# Minibinder against a HIT family protein from Candidatus Saccharibacteria

Target, HIT family protein (possibly one domain of it): MDNTKQLCSFCKENNLLRVNVLYEDDLWYITDMEQGSINNAALAITKRHISTPFELNKGEWVALQEIINKMKSFVDDKEIPDGYNIGWNVNKTGGQNVAHAHLHLLARYKDEPLAGKGIRHIFKQPENKR

Binder, starting design, 70 residues: SDPELAKKMARIKKLFPEHYPEALRIYERLGENYVKHFFKIAKGIPPNDIEELEKLLLQFLDIAEGAMNQ

## The site

HIT proteins take their name from a histidine triad motif and typically act on nucleotides. The binder sits mainly against the target's N-terminal stretch, from M1 to R18. Around it lie M33, Q35, K92, N97 and V98, plus H102 and H104 from the motif itself.

In the starting design, helices 3 and 4 of the binder do most of the work. On helix 3, the binder's N33 and H37 hydrogen-bond to the target's backbone at N15 and Q6, Y34 hydrogen-bonds to S9, and all three lie against L16. I41 rests on Q6. On helix 4, Q59 and I63 meet L7. At the C-terminus, N69 and Q70 reach N97, and Q70 also touches F10, V98 and H102.

Everything below, structures and rankings alike, is computed by a prediction model; no experiment has tested it.

Each variant is compared with the current lead, the best design up to that point.

## Y34->I with L56->V

This variant replaces Y34 on helix 3 and L56 on helix 4. It ranks far worse, and the current lead stays as it is. Y34 had offered a hydrogen bond to the target's S9 and a ring against L16, while L56 only grazed L7. The model finds no reliable placement for the variant, so there are no new contacts to compare. Isoleucine cannot make the tyrosine's hydrogen bond, which may contribute, but the two replacements are not separated.

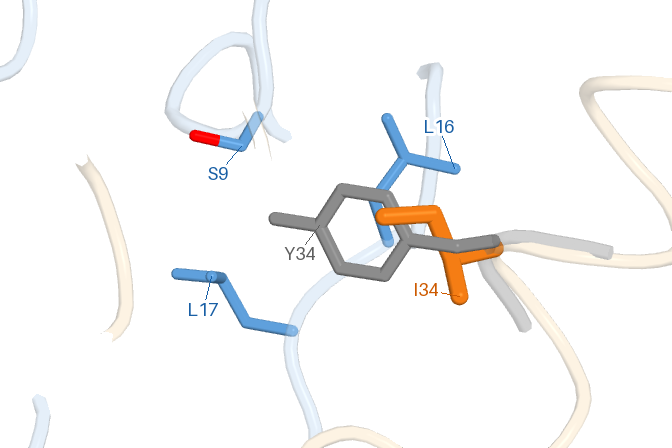
Close-up of Y34->I, with the old side chain in gray, the new one in orange and the target's S9, L16 and L17 in blue. Only one of the repeated predictions is pictured each time, with dashes for its possible hydrogen bonds; the text follows the consensus of the predictions, so the two can differ.

## I41->V with A67->D

Here helix 3 receives a slightly smaller side chain and helix 4 an acidic one. The variant ranks better and becomes the current lead, carrying both changes. V41 still touches the target's Q6 and now L7 too. D67 hydrogen-bonds to S9, where A67 made only glancing contacts. Elsewhere, the binder's D62 forms a salt bridge with K92 and I63 reaches T4, while Y34 loses its hydrogen bond to S9 and Q70 its packing on N97. The new polar and charged contacts probably outweigh those losses, though credit cannot be split between the replacements.

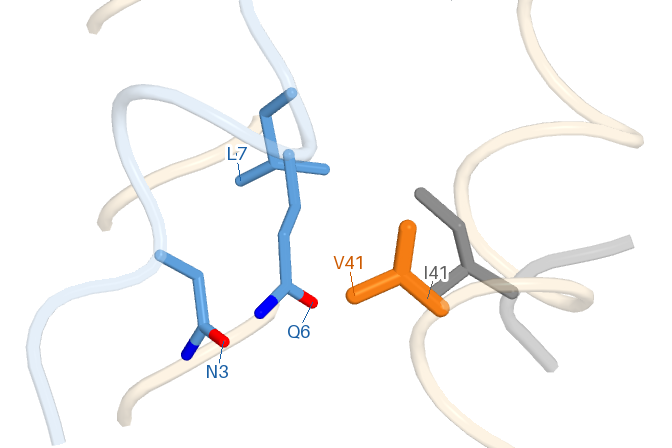
Close-up of I41->V beside the target's N3, Q6 and L7.

## N33->H

This single replacement is at the start of helix 3. The variant is a better predicted binder, and H33 joins the current lead. N33 had only brushed the target's L16. H33 hydrogen-bonds to the backbone of L16 and also lies against the side chains of L16 and R18. The likely reason is that histidine's larger ring adds contact surface while keeping a polar group.

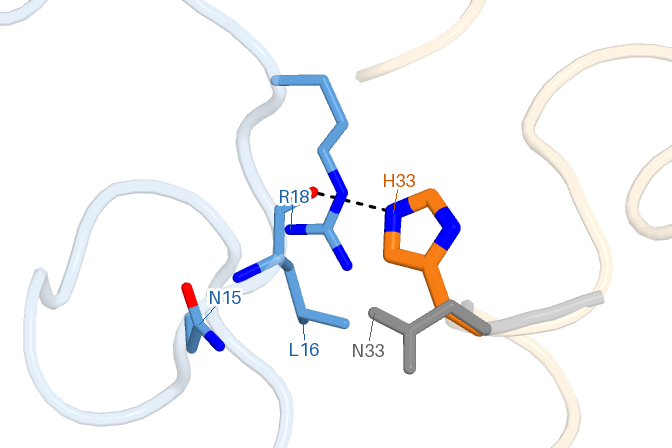
Close-up of N33->H beside the target's N15, L16 and R18.

## E52->M

On helix 4, a charged side chain gives way to a long, greasy one. The variant ranks worse and is not kept. E52 scarcely met the target's M1, whereas M52 packs against it. In exchange, the binder's L56 loses its contact with L7. The gain at M1 apparently does not pay for that loss.

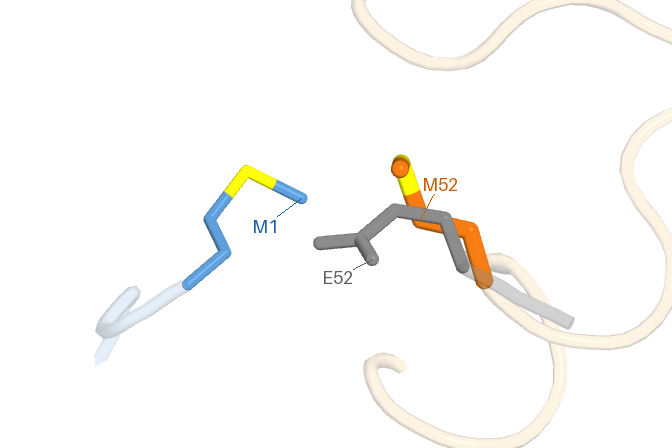
Close-up of E52->M beside the target's M1.

## A23->I with Y34->F

One replacement is on helix 2, away from the target, and the other is on helix 3, at the interface. The variant ranks better, so both I23 and F34 enter the current lead. Position 23 has no steady target contact before or after. F34 covers the same two target residues as Y34 did, S9 and L16. The contacts therefore do not explain the gain, nor show which replacement brings it.

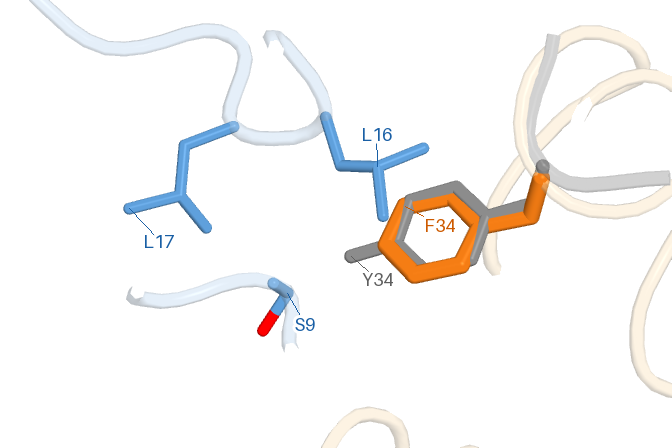
Close-up of Y34->F beside the target's S9, L16 and L17.

## D2->S

This replacement removes a negative charge from the loop at the binder's N-terminus. The ranking is essentially unchanged, and the current lead keeps D2. Neither side chain makes steady contact with the target, which fits the flat result.

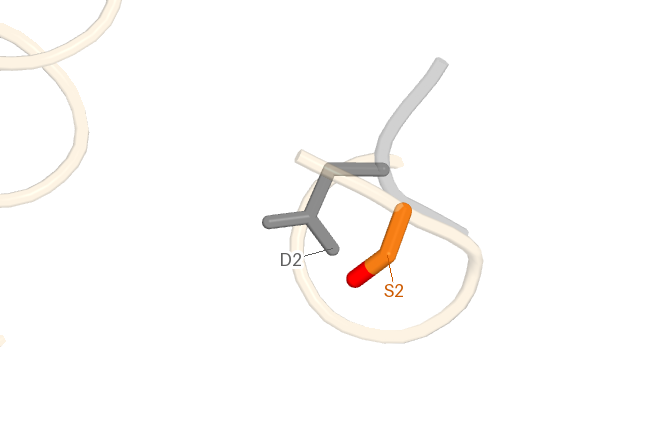
Close-up of D2->S, with no target residue close enough to be drawn.

## I63->F with D67->S

Both replacements are on helix 4, one greasy for greasy and one polar for polar. The variant ranks far worse and is dropped. On paper the contacts look healthy: F63 keeps the target's T4 and L7 and adds C8 and V98, and S67 retains the hydrogen bond to S9. The listed contacts do not account for the fall. The bulkier ring at 63 may fit poorly, but that is a guess, since the pair is not separated.

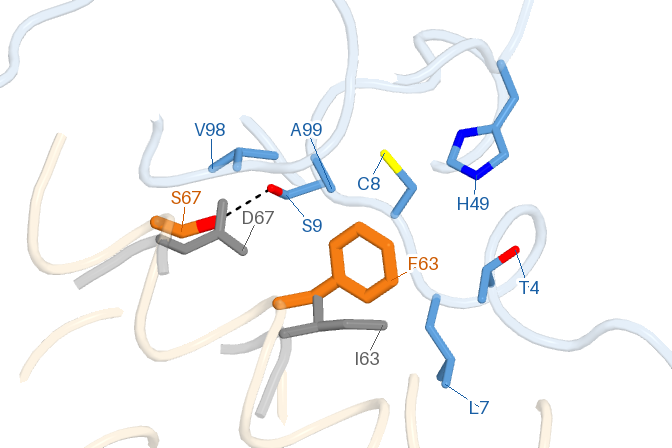
Close-up of I63->F and D67->S, with the target's T4, L7, C8, S9, H49, V98 and A99 drawn.

## A6->E with F34->Y

This variant puts a charge on helix 1 and returns position 34 to tyrosine. It ranks about level with the current lead, which stays put. Position 6 makes no steady target contact either way, and Y34 packs on S9 and L16 just as F34 does. An aromatic ring remains against L16, which probably matters more than the hydroxyl.

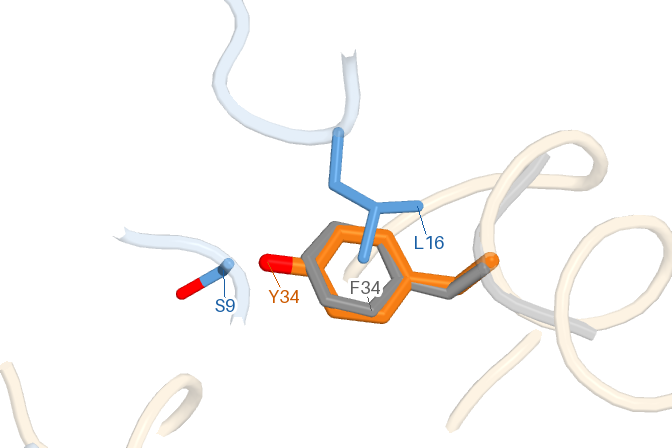
Close-up of F34->Y beside the target's S9 and L16.

## K8->N

Another helix 1 position loses its charge here. The predicted ranking barely moves, and K8 remains. The residue has no steady contact with the target in either form, so little change is to be expected.

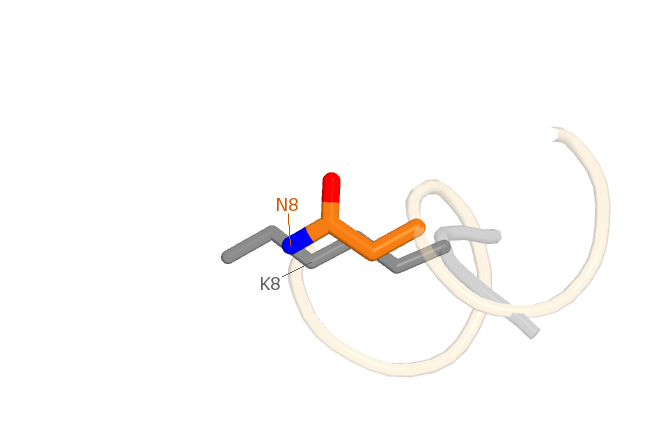
Close-up of K8->N, with no target residue near enough to be drawn.

## D2->S with F34->Y

The N-terminal serine now comes together with tyrosine at 34. The variant ranks about the same, and neither replacement is adopted. S2 stays clear of the target, and Y34 again covers S9 and L16. With the contacts unchanged, the level result is unsurprising.

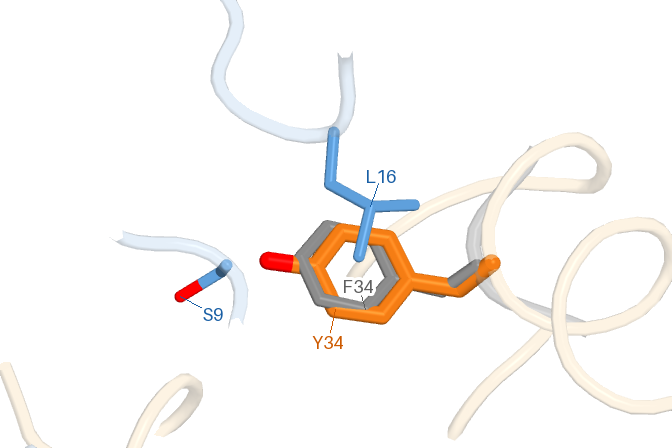
Close-up of F34->Y, in the variant that also carries D2->S, with the target's S9 and L16.

## F34->Y with E54->K

Tyrosine at 34 is paired here with a charge reversal on helix 4. There is no real change in ranking, and the current lead stands. Position 54 lacks a steady target contact as glutamate or as lysine, and Y34 keeps its packing on S9 and L16. The charge at 54 probably sits too far from the target to matter much.

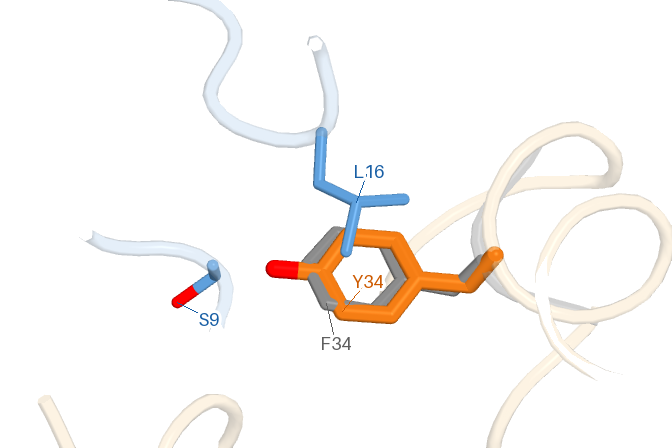
Close-up of F34->Y, in the variant that also carries E54->K, with the target's S9 and L16.

## V41->Q with F60->A

This variant puts a polar side chain on helix 3 and cuts a ring from helix 4. It is a far poorer predicted binder, and both replacements are rejected. V41 had packed on the target's Q6 and L7, and F60 on L7. The model no longer places the binder with confidence. Both replacements take greasy surface away from L7, a plausible cause, though their shares are unknown.

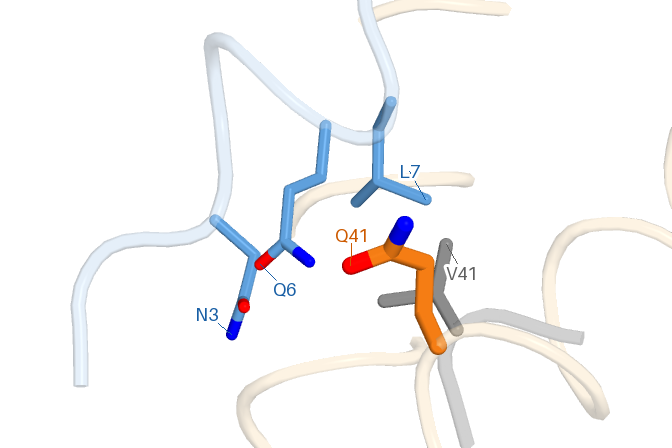
Close-up of V41->Q, laid onto the current lead's pose, with the target's N3, Q6 and L7.

## F34->D

A lone replacement swaps the ring at 34 for a short acid. The variant ranks far worse, and F34 stays. F34 lies against S9 and L16, but with D34 the model gives no trustworthy pose. A charged side chain facing the greasy L16 is the likely problem, and here no second replacement clouds the reading.

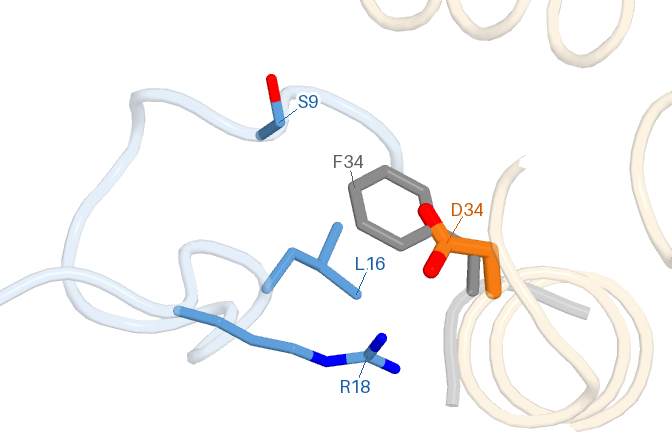
Close-up of F34->D beside the target's S9, L16 and R18.

## F60->V

Phenylalanine on helix 4 becomes a smaller, branched side chain. The variant falls far down the ranking and is discarded. V60 still touches the target's L7, yet the binder's F34 loses its contact with S9. Valine probably fills too little of the space the ring occupied.

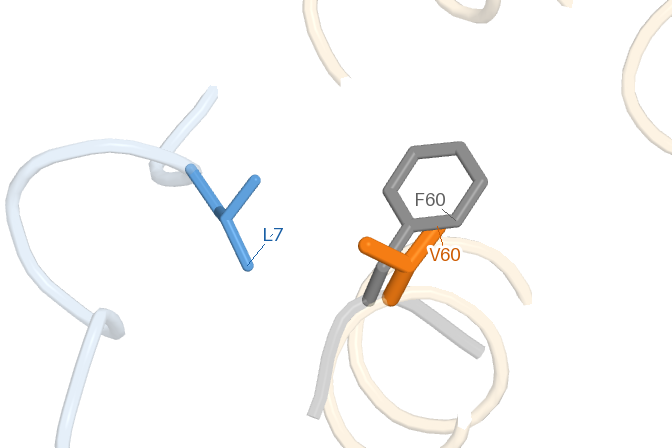
Close-up of F60->V beside the target's L7.

## F34->M with V41->A

Both replacements are on helix 3: a flexible chain for a ring, and a smaller side chain for valine. The variant ranks worse, and the current lead is unchanged. M34 keeps L16 but not S9, and A41 keeps Q6 but not L7. Elsewhere, L56 lets go of L7 and I63 of T4, while H37 picks up L7. The net loss of greasy contact is a reasonable explanation, shared between the two.

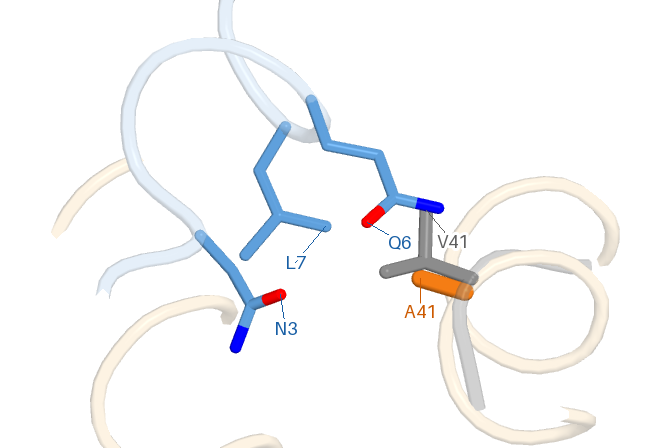
Close-up of V41->A beside the target's N3, Q6 and L7.

## F60->Q with Q70->R

A polar side chain replaces the ring on helix 4, and a charged one takes the C-terminal position. The variant ranks far worse and goes no further. F60 had covered the target's L7. Q70 had packed on F10 and V98 and hydrogen-bonded to H102. No dependable pose emerges. Losing the ring at L7 probably weighs heavily, since F60->V also ranks far worse on its own; the effect of R70 cannot be read.

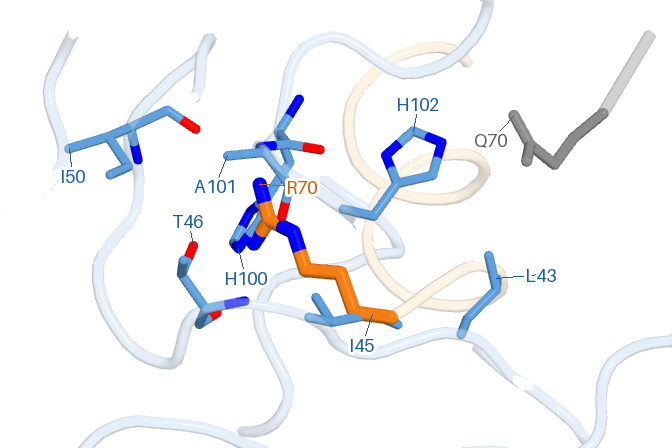
Close-up of Q70->R, laid onto the current lead's pose, with the target's L43, I45, T46, I50, H100, A101 and H102.

## H37->Q with D67->A

This variant changes a polar contact on each of the two main helices. It is predicted to bind more weakly, and the current lead holds. Q37 keeps the hydrogen bond to the backbone of the target's Q6 and the packing on L16, but loses N14. A67 no longer hydrogen-bonds to S9, and L56 drops its contact with L7. Alanine's lack of a polar group probably contributes, though H37->Q may as well.

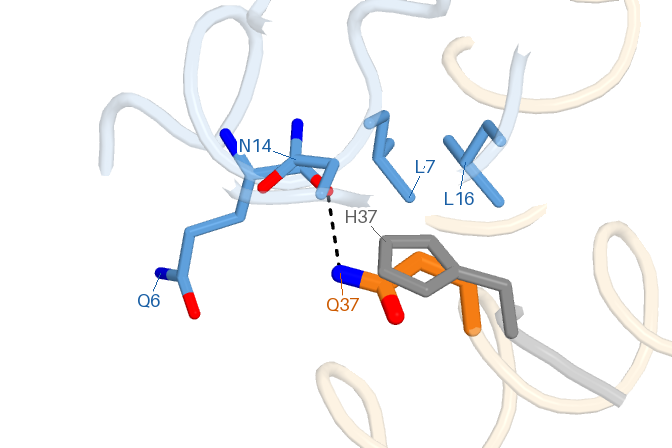
Close-up of H37->Q beside the target's Q6, L7, N14 and L16.

## F60->M

Position 60 receives a greasy side chain of fair length but without a ring. The variant ranks far worse, and F60 remains. The model offers no confident placement, so the fate of the L7 contact is unclear. Since methionine is greasy too, the aromatic ring itself seems to matter here.

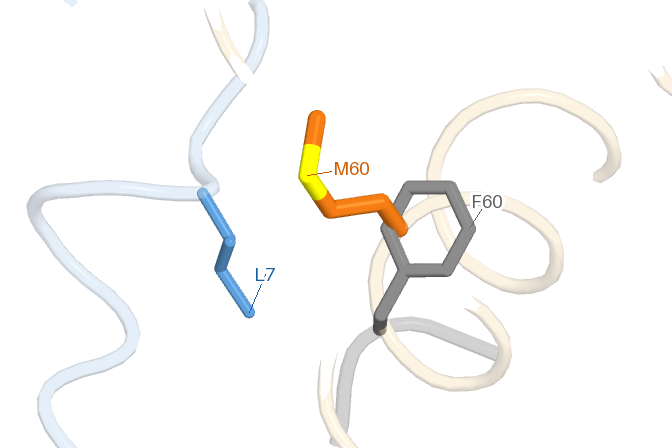
Close-up of F60->M beside the target's L7.

## F60->N with Q70->M

A short polar side chain goes in at 60 and a greasy one at the C-terminus. The variant ranks far worse, and neither replacement is carried forward. Again the model cannot settle the complex. Asparagine is a poor partner for the target's L7, which may be enough to explain the result, so M70 goes unjudged.

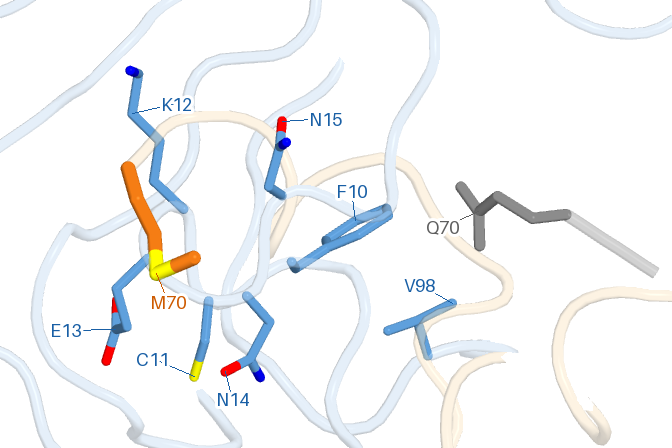
Close-up of Q70->M, laid onto the current lead's pose, with the target's F10, C11, K12, E13, N14, N15 and V98.

## The final design

The best design is the lead that carries A23->I, N33->H, Y34->F, I41->V and A67->D. It ranks far better than the starting design, and the model is confident in its interface.

Final design: SDPELAKKMARIKKLFPEHYPEILRIYERLGEHFVKHFFKVAKGIPPNDIEELEKLLLQFLDIAEGDMNQ

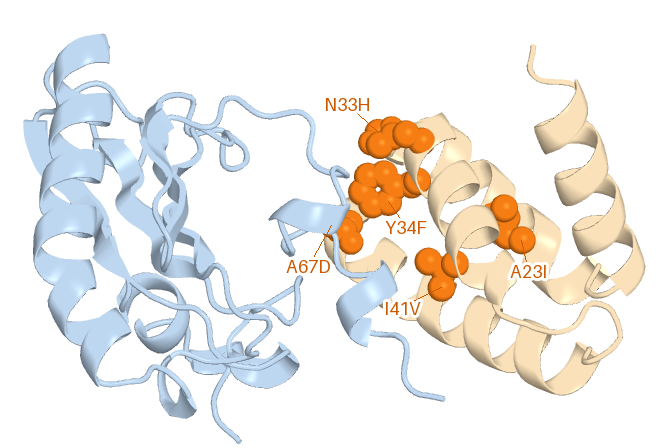
The whole final complex, with the target in pale blue, the binder in pale orange and the side chains that differ from the start as orange spheres.

## What this target wants from a binder

The predictions favor two helices closing over the target's N-terminal stretch, with greasy side chains on L7 and L16 and polar ones around them.

Position 60 gives the clearest lesson: it wants phenylalanine against L7. Valine and methionine each rank far worse alone, and alanine, glutamine and asparagine do so in pairs. Around the same leucine, valine suits position 41, while alanine and glutamine there appear only in poorer pairs. L56 and I63 complete the patch, though each was replaced only alongside another residue.

Position 34 wants an aromatic ring on S9 and L16. Phenylalanine and tyrosine look nearly interchangeable, so the gain that arrived with F34 may owe more to I23, although no variant isolates it. An acid at 34 is to be avoided; isoleucine and methionine also fare badly, but only in pairs.

Among polar contacts, histidine at 33 is a clear gain, reaching the backbone of L16. Aspartate at 67, bonded to S9, is favored more tentatively, because every test there involved a second replacement. H37 looks worth keeping on similarly shared evidence. D62, facing K92, and Q70, near H102, make sensible contacts, but neither has been tested cleanly.

Away from the interface, positions 2 and 8 tolerate change with little effect, and 6 and 54 appear to as well. Extra contact is no guarantee of a better ranking: methionine at 52 gains M1 and still ranks worse. The predictions favor protecting the fit around L7 and L16 before reaching for new contacts at the edge.